The target is a surface-adhesin E family protein from Noviherbaspirillum.

Target sequence: MNITTPPPRHLGPTSLSVKALTCVAMLLLSHAVSAAPQDPQRGIDELYTQGQGEMSSAWRGAGKSHDAAVFVHTDRRRESDGRIAVWMHRELASVEYFEKEKPYHSIRERLLVDCKASRLGVADVAYYGERFAKGAVVGTVKSTSPDMTNPVPDTIEDQVLRNICAPKARQVPPQRQKQVPQ

Starting minibinder sequence: MLSHAYLFVQEDDDGERAFVHLRGRFYPADLRDVDSAVVTLRRDGEPPIVVPRSEFAVGRNAEVEVR

Here is the predicted structure of the unmutated complex.
Amino acid sequence: MNITTPPPRHLGPTSLSVKALTCVAMLLLSHAVSAAPQDPQRGIDELYTQGQGEMSSAWRGAGKSHDAAVFVHTDRRRESDGRIAVWMHRELASVEYFEKEKPYHSIRERLLVDCKASRLGVADVAYYGERFAKGAVVGTVKSTSPDMTNPVPDTIEDQVLRNICAPKARQVPPQRQKQVPQ
Amino acid sequence: MLSHAYLFVQEDDDGERAFVHLRGRFYPADLRDVDSAVVTLRRDGEPPIVVPRSEFAVGRNAEVEVR
């Protein structure tokens, strides 16, 4: 069995036993493809548009960074200490590997927002194997005491902080949204 | 800030240690780097990478799980 040979050449029904043997090989081929010198960055504009259709309407477009399309969940949860929890989704332009082995295409972060101090921190990180968090979580990092910092002006994090901490937004859900129909 | 760059402080049986996750790679980090202006990332067989501390989201009492 030649793992370096592309899988598109093995199509026949006689590959049933090969298919049973190749569950690990499929993962290895994914790693090899993403590691090749021709690992083109996917179009972030396209991922941003696709994400608005692929994820539930509770995920709102939040912007684009140099390597990801970014979305923020509309749900807000007040923690017992008064901070507000909100989830952020990053859809990566290029596949990356958690612990060098597990591919992931998207990241979800639980942000904690302290409106009184104008600070934001990252409490949880989840790494998802498939596009738009459709696959399994391949790894997590959880922190009980994230550092709270004031985001750099004009970053996506700064925009999230300002949106969450606006007086009307904290008391009444905003009626003007960049969202698909309510 | 670098997209999805994280500095985590993990407590284990013998105390605290710091590590950095940058683009799927984990690097040991010096606890002094958590409060410094820069973080130097070192792994055997690789050149060091110097990154401003401000580029990382920081989490303390962190736990990592691989599934």

Every structure and every effect on binding described here comes from computation, not experiment.

In which direction does the binder mutant H4Y+H21R push predicted binding?

Prediction: Downward from the reference, meaning the best design so far, which for now is the starting one. There, binder H4 grazes target R90, while H21 rests against target Y127 and hydrogen-bonds to it. The mutant cannot be placed reliably on the target, and neither mutation can be blamed alone.

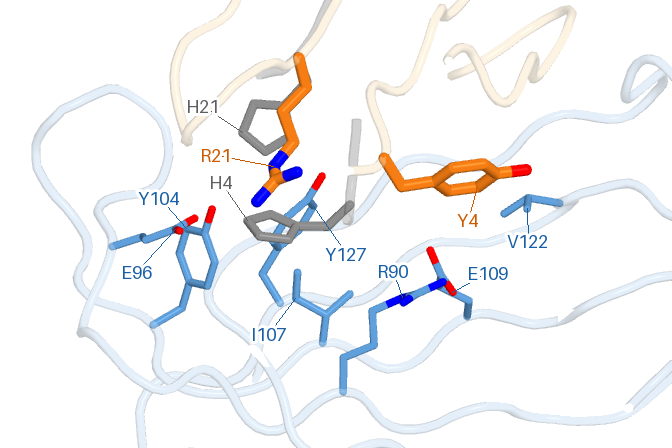
H4Y+H21R on the earlier pose, near target R90, E96, Y104, E109 and Y127, with old side chains gray, new ones orange and target residues blue. Only one of the repeated predictions is pictured each time, with dashes for its possible hydrogen bonds; the text goes by what most predictions agree on, which may be fewer bonds.

After F8Q+V64D, is the binder expected to bind more or less avidly?

Prediction: Less avidly, it seems. In the reference, binder F8 lies against target V125 and V141, and binder V64 against target F98 and V141. The mutant's placement is uncertain, but two polar replacements probably suit this hydrophobic patch poorly.

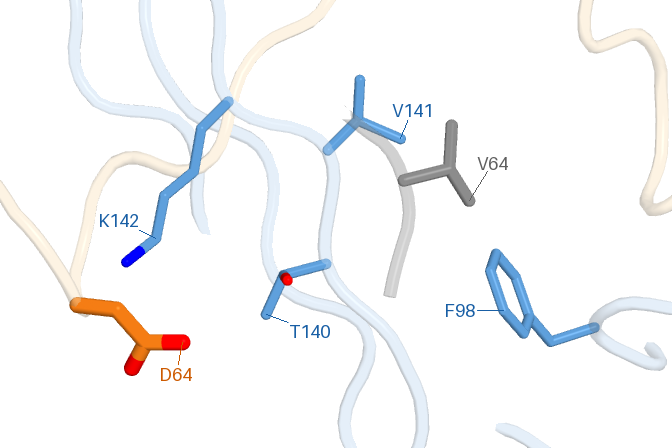
V64D on the earlier pose, with target F98, T140, V141 and K142.

Would you expect Y6Q to hold the target more firmly than the reference does?

Prediction: No, less firmly. Binder Y6 hydrogen-bonds to target E109 and packs against E109 and V122. No dependable pose emerges with glutamine, which can form hydrogen bonds but likely lacks the reach and flat surface needed here.

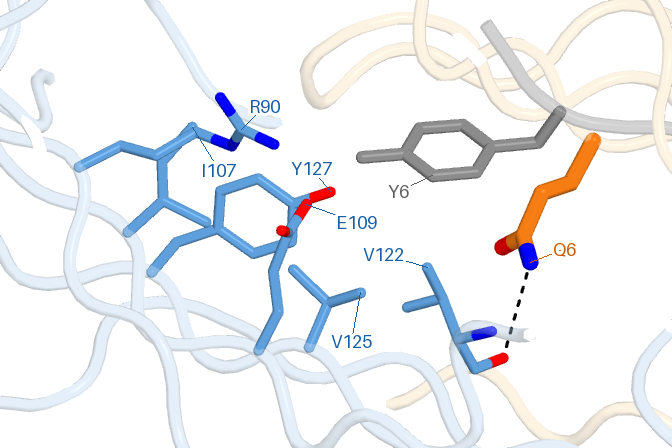
Y6Q among target R90, I107, E109, V122, V125 and Y127.

Which way does V64D alone move predicted binding?

Prediction: Downward. Even with binder F8 intact, replacing the valine that touches target F98 and V141 leaves the pose unresolved. The cost of burying a charge against nonpolar side chains is a plausible cause.

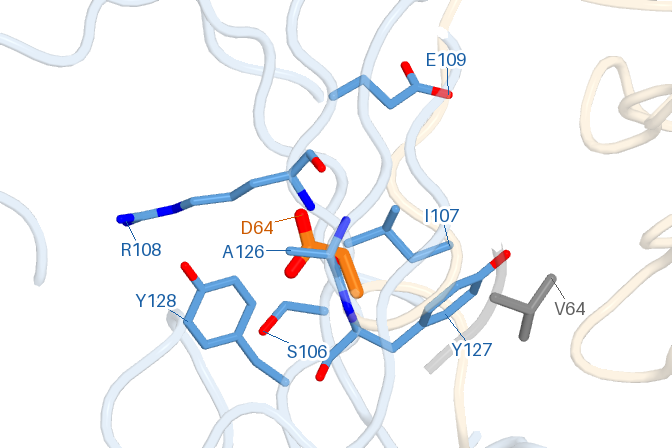
V64D on the earlier pose, with target S106 to E109 and A126 to Y128.

With A62V+E63P, is modelled binding more or less avid?

Prediction: Less avid, apparently. Binder A62 only brushes target V141 to S143, but E63 pairs backbone to backbone with target K142. Proline has no amide hydrogen and may disrupt that strand pairing, although the mutant gives no trustworthy pose and valine's share is unknown.

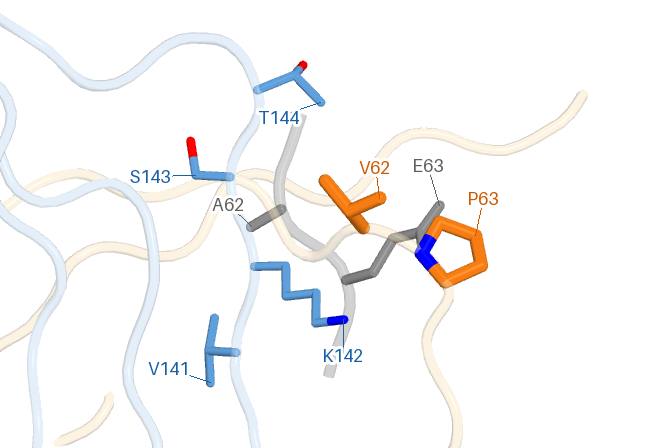
A62V+E63P on the earlier pose, beside target V141 to T144.

Do you think V20A+D30E leaves the target more firmly bound in the model?

Prediction: Yes, far more firmly, and this mutant becomes the reference. Neither binder position keeps up a contact with the target, before or after. Elsewhere, binder H4 gains a hydrogen bond to target D67. The effect may be indirect, but the contacts do not explain its size or show which mutation matters.

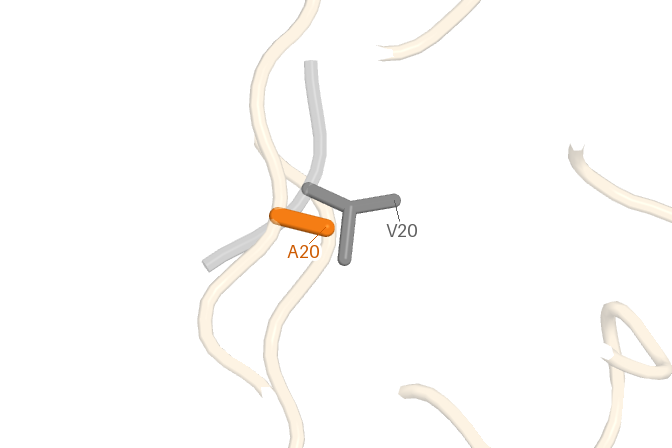
V20A, with no target residue near enough to draw.

In which direction does Y6F+V64T push predicted binding?

Prediction: Sharply downward. In the new reference, binder Y6 hydrogen-bonds to target E109 and packs against E109 and V125, while binder V64 touches target V141. The mutant has no settled pose. It removes a hydroxyl from a polar contact and adds one at a nonpolar contact, and either could hurt.

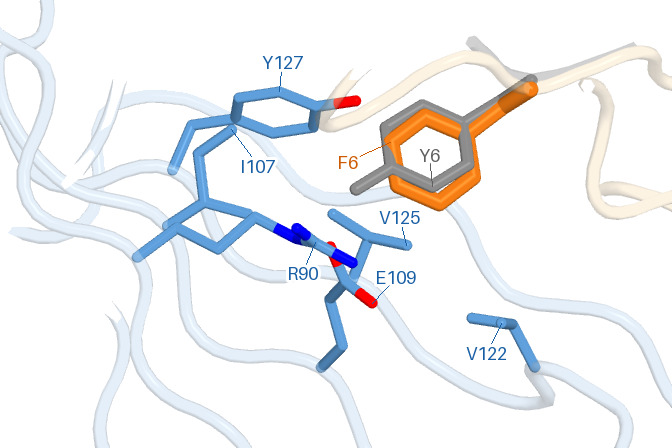
Y6F among target R90, I107, E109, V122, V125 and Y127.

After F26Y+N61H, should we expect more or less avid binding?

Prediction: Much less avid, it seems. Binder F26 leans on target F98, and binder N61 hydrogen-bonds to target S145. An added hydroxyl or a bulkier loop residue might fit poorly, but with the mutant's position in doubt, the cause stays open.

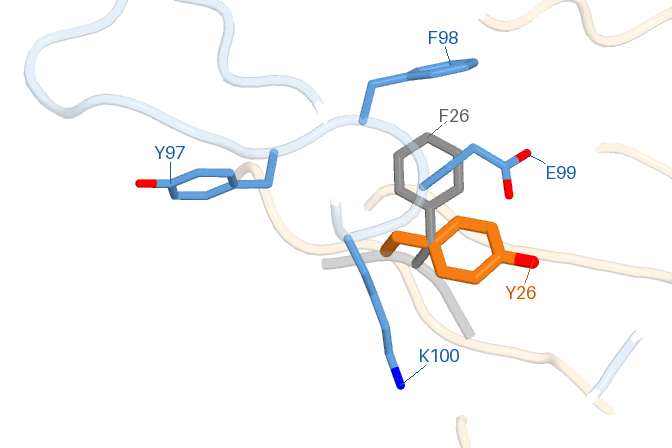
F26Y beside target Y97, F98, E99 and K100.

What is your guess: does V58F+A62L give a firmer predicted hold than the reference?

Prediction: No, a far weaker one. Binder V58 touches target D147 and shares a backbone hydrogen bond with it, while A62 skims target V141 to S143. Both replacements are larger and might crowd the paired backbones, though there is no reliable pose to confirm this.

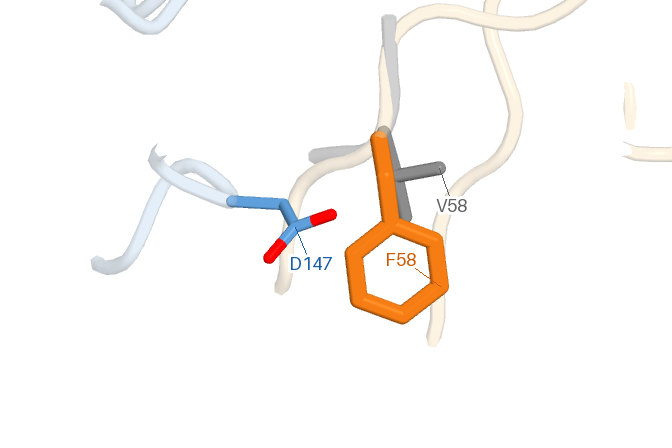
V58F beside target D147.

Which way does R67H send predicted binding?

Prediction: Downward. Binder R67 hydrogen-bonds through its backbone to target K102 and V138, and packs against V138. Histidine keeps the V138 contacts and trades the K102 bond for packing and a hydrogen bond with target V137.

The binder also shifts: its H4 loses hydrogen bonds to target D67 and E96, and its Y6 stops packing against target E109. These distant losses may outweigh the local gain.

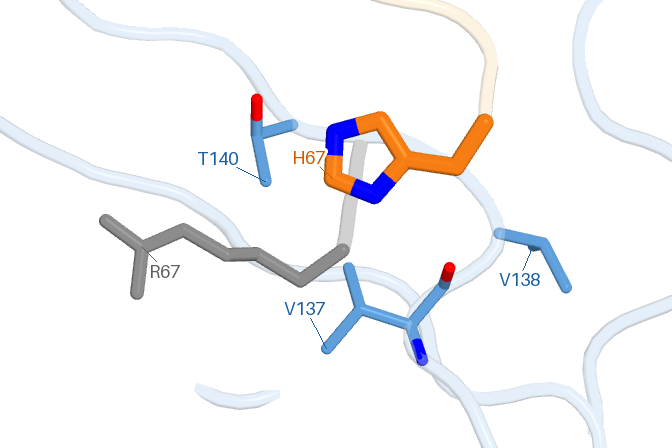
R67H with target V137, V138 and T140, the old binder laid onto the new pose.

After R23I, does the modelled binder bind more or less avidly?

Prediction: Far less avidly, it appears. Binder R23 makes only glancing contact with target E96, and isoleucine makes no lasting contact. A backbone hydrogen bond between binder R60 and target T144 also disappears. Losing a positive charge near E96 may matter, but the contacts hardly account for so large a drop.

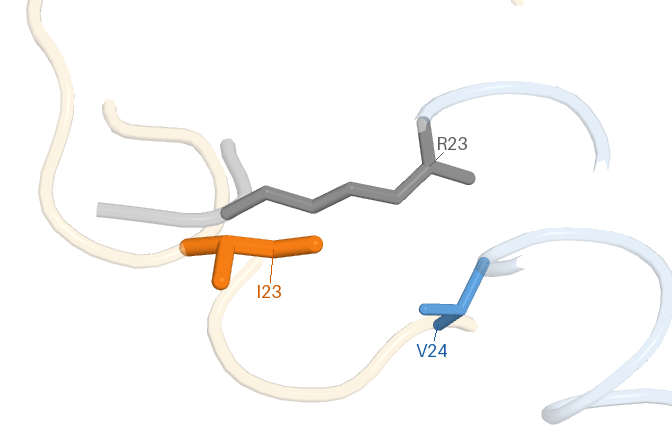
R23I with target V24, the old binder laid onto the new pose.

Would you expect Y6F alone to leave the target more firmly bound?

Prediction: No, much less firmly. Phenylalanine still lies against target E109 but cannot hydrogen-bond to it, and the packing with target V125 goes. Binder V66 also loses contact with target E99. Since only the hydroxyl is removed, its bond to the carboxylate probably helps anchor the binder.

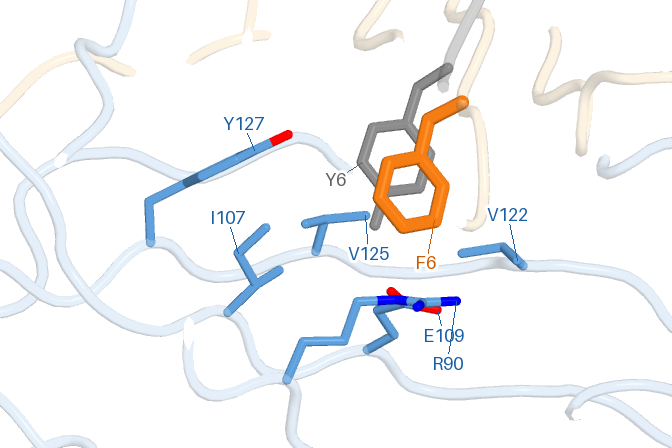
Y6F with target R90, I107, E109, V122, V125 and Y127.

In which direction does H21F push predicted binding?

Prediction: Steeply downward. Binder H21 packs against target F98 and Y127 and hydrogen-bonds to Y127. Phenylalanine keeps that packing and adds target Y104, but forfeits the bond, while binder F26 loses touch with F98. This aromatic patch seems to favor a ring that can also hydrogen-bond.

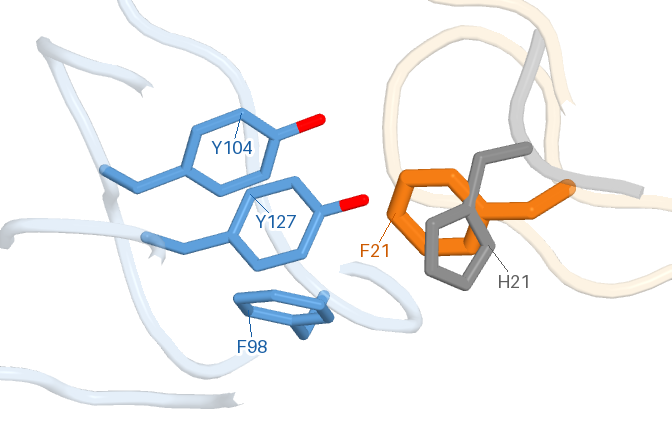
H21F with target F98, Y104 and Y127, the old binder laid onto the new pose.

With R53P+A62G, is binding expected to be more or less avid?

Prediction: Far less avid, it seems. Binder R53 forms a salt bridge with target D147, which proline cannot replace. Glycine at binder position 62 may also loosen the strand beside target V141 to S143. No convincing pose emerges, and the two effects cannot be separated.

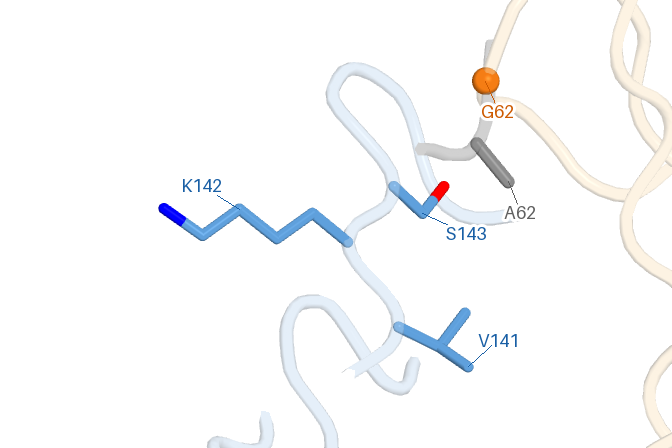
A62G beside target V141, K142 and S143.

Do you think H4Y+Y6F makes the predicted grip firmer than the reference's?

Prediction: No, much looser. Binder H4 hydrogen-bonds to target D67 and E96 and nestles against L92, E96 and I107, while binder Y6 bonds to target E109. The mutant cannot be positioned with confidence. Y6F alone already causes a large drop, so this says little about H4Y.

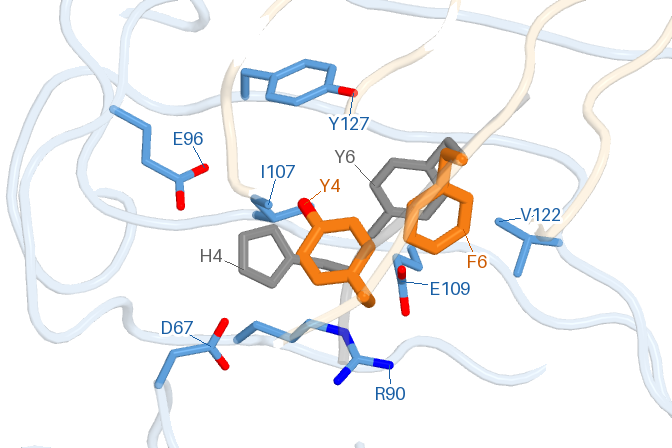
H4Y+Y6F on the earlier pose, near target D67, R90, E96, I107 and E109.

Which way does N61D+R67G move predicted binding?

Prediction: Far downward. Binder D61 preserves the hydrogen bond to target S145. G67 keeps the backbone pairing with target V138, but loses the packing there and the bond to target K102. Three more hydrogen bonds vanish, from binder S3, H4 and R60 to target D67, E96 and T144, respectively. A floppier terminus, the new negative charge or both could be responsible.

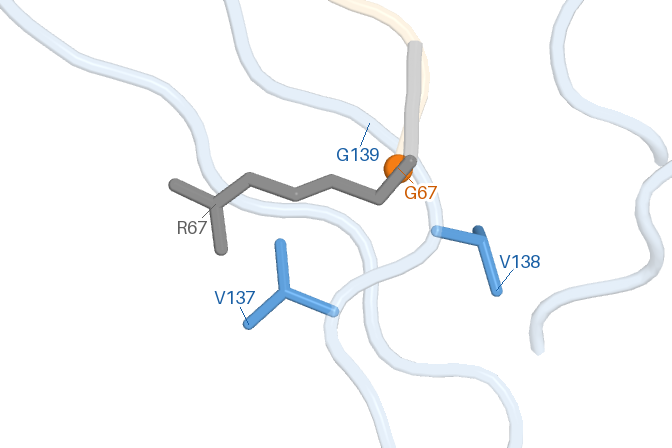
R67G beside target V137, V138 and G139.

After G59L, is the binder expected to bind more or less avidly?

Prediction: More avidly, it seems, and this mutant becomes the reference. Binder G59 scarcely reaches target S143, S145 and P146, whereas leucine settles against target V122 and S143. Filling that space apparently outweighs two lost hydrogen bonds, from binder S3 to target D67 and from binder R60 to target T144.

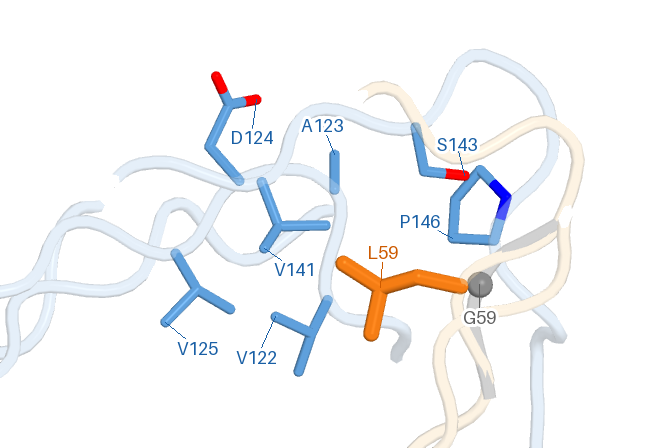
G59L among target V122 to V125, V141, S143 and P146.

What is your guess: does Q10M+R67H give a firmer predicted hold than the reference?

Prediction: Yes, a firmer one, and both mutations are kept. Binder position 10 has no persistent target contact as either residue. H67 again gives up target K102, retains the backbone pairing with V138, packs against V137 and V138, and hydrogen-bonds to the V137 backbone. Binder R60 gains a hydrogen bond to the backbone of target S145.

Because R67H alone lowers predicted binding in an earlier reference, its effect may depend on Q10M or G59L. Neither of the two new mutations can take sole credit.

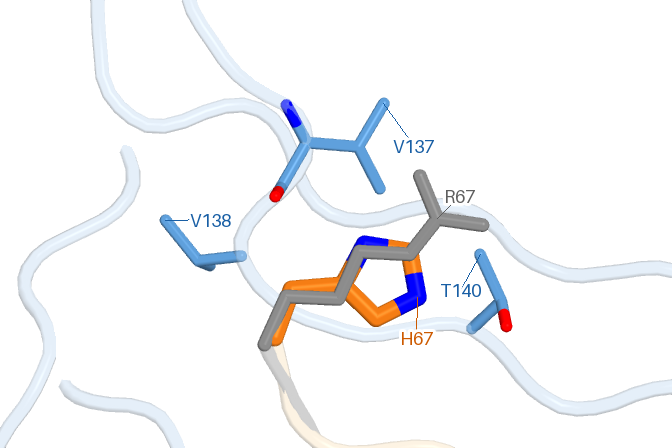
R67H beside target V137, V138 and T140.

The best design overall carries Q10M+V20A+D30E+G59L+R67H. Its interface is modelled with confidence, and it is predicted to bind far better than the starting design.

Final sequence: MLSHAYLFVMEDDDGERAFAHLRGRFYPAELRDVDSAVVTLRRDGEPPIVVPRSEFAVLRNAEVEVH

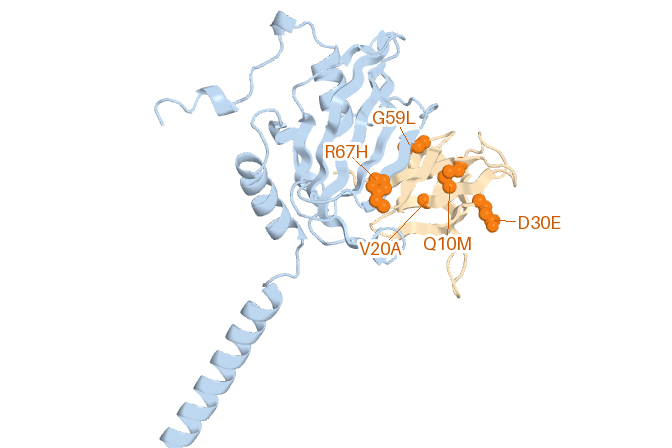
The final complex, with the target pale blue, the binder pale orange and side chains that differ from the start as orange spheres.

The predictions favor a binder that pairs its backbone with the target's, through binder positions 58, 60, 63, 65 and 67 against target D147, S145, K142, T140 and V138. Binder R53 and R60 add salt bridges to D147.

Nonpolar side chains suit the neighboring surface: binder F8 and V64 at target V141, F26 at target F98, and L59 at target V122. Rings that can hydrogen-bond suit the polar partners: binder Y6 with target E109, H21 with target Y127 and, less directly tested, H4 with target D67 and E96. Binder H67 is favored only in combination, and M10, A20 and E30 accompany gains that no contacts of their own explain.

The predictions argue against removing the hydrogen-bonding groups at binder positions 6 and 21, placing aspartate at 64, or swapping R23 for isoleucine. More tentatively, since the evidence comes from double mutants, they also disfavor proline at 53 or 63, extra bulk at 58, glycine at 67 and a change of size at 62.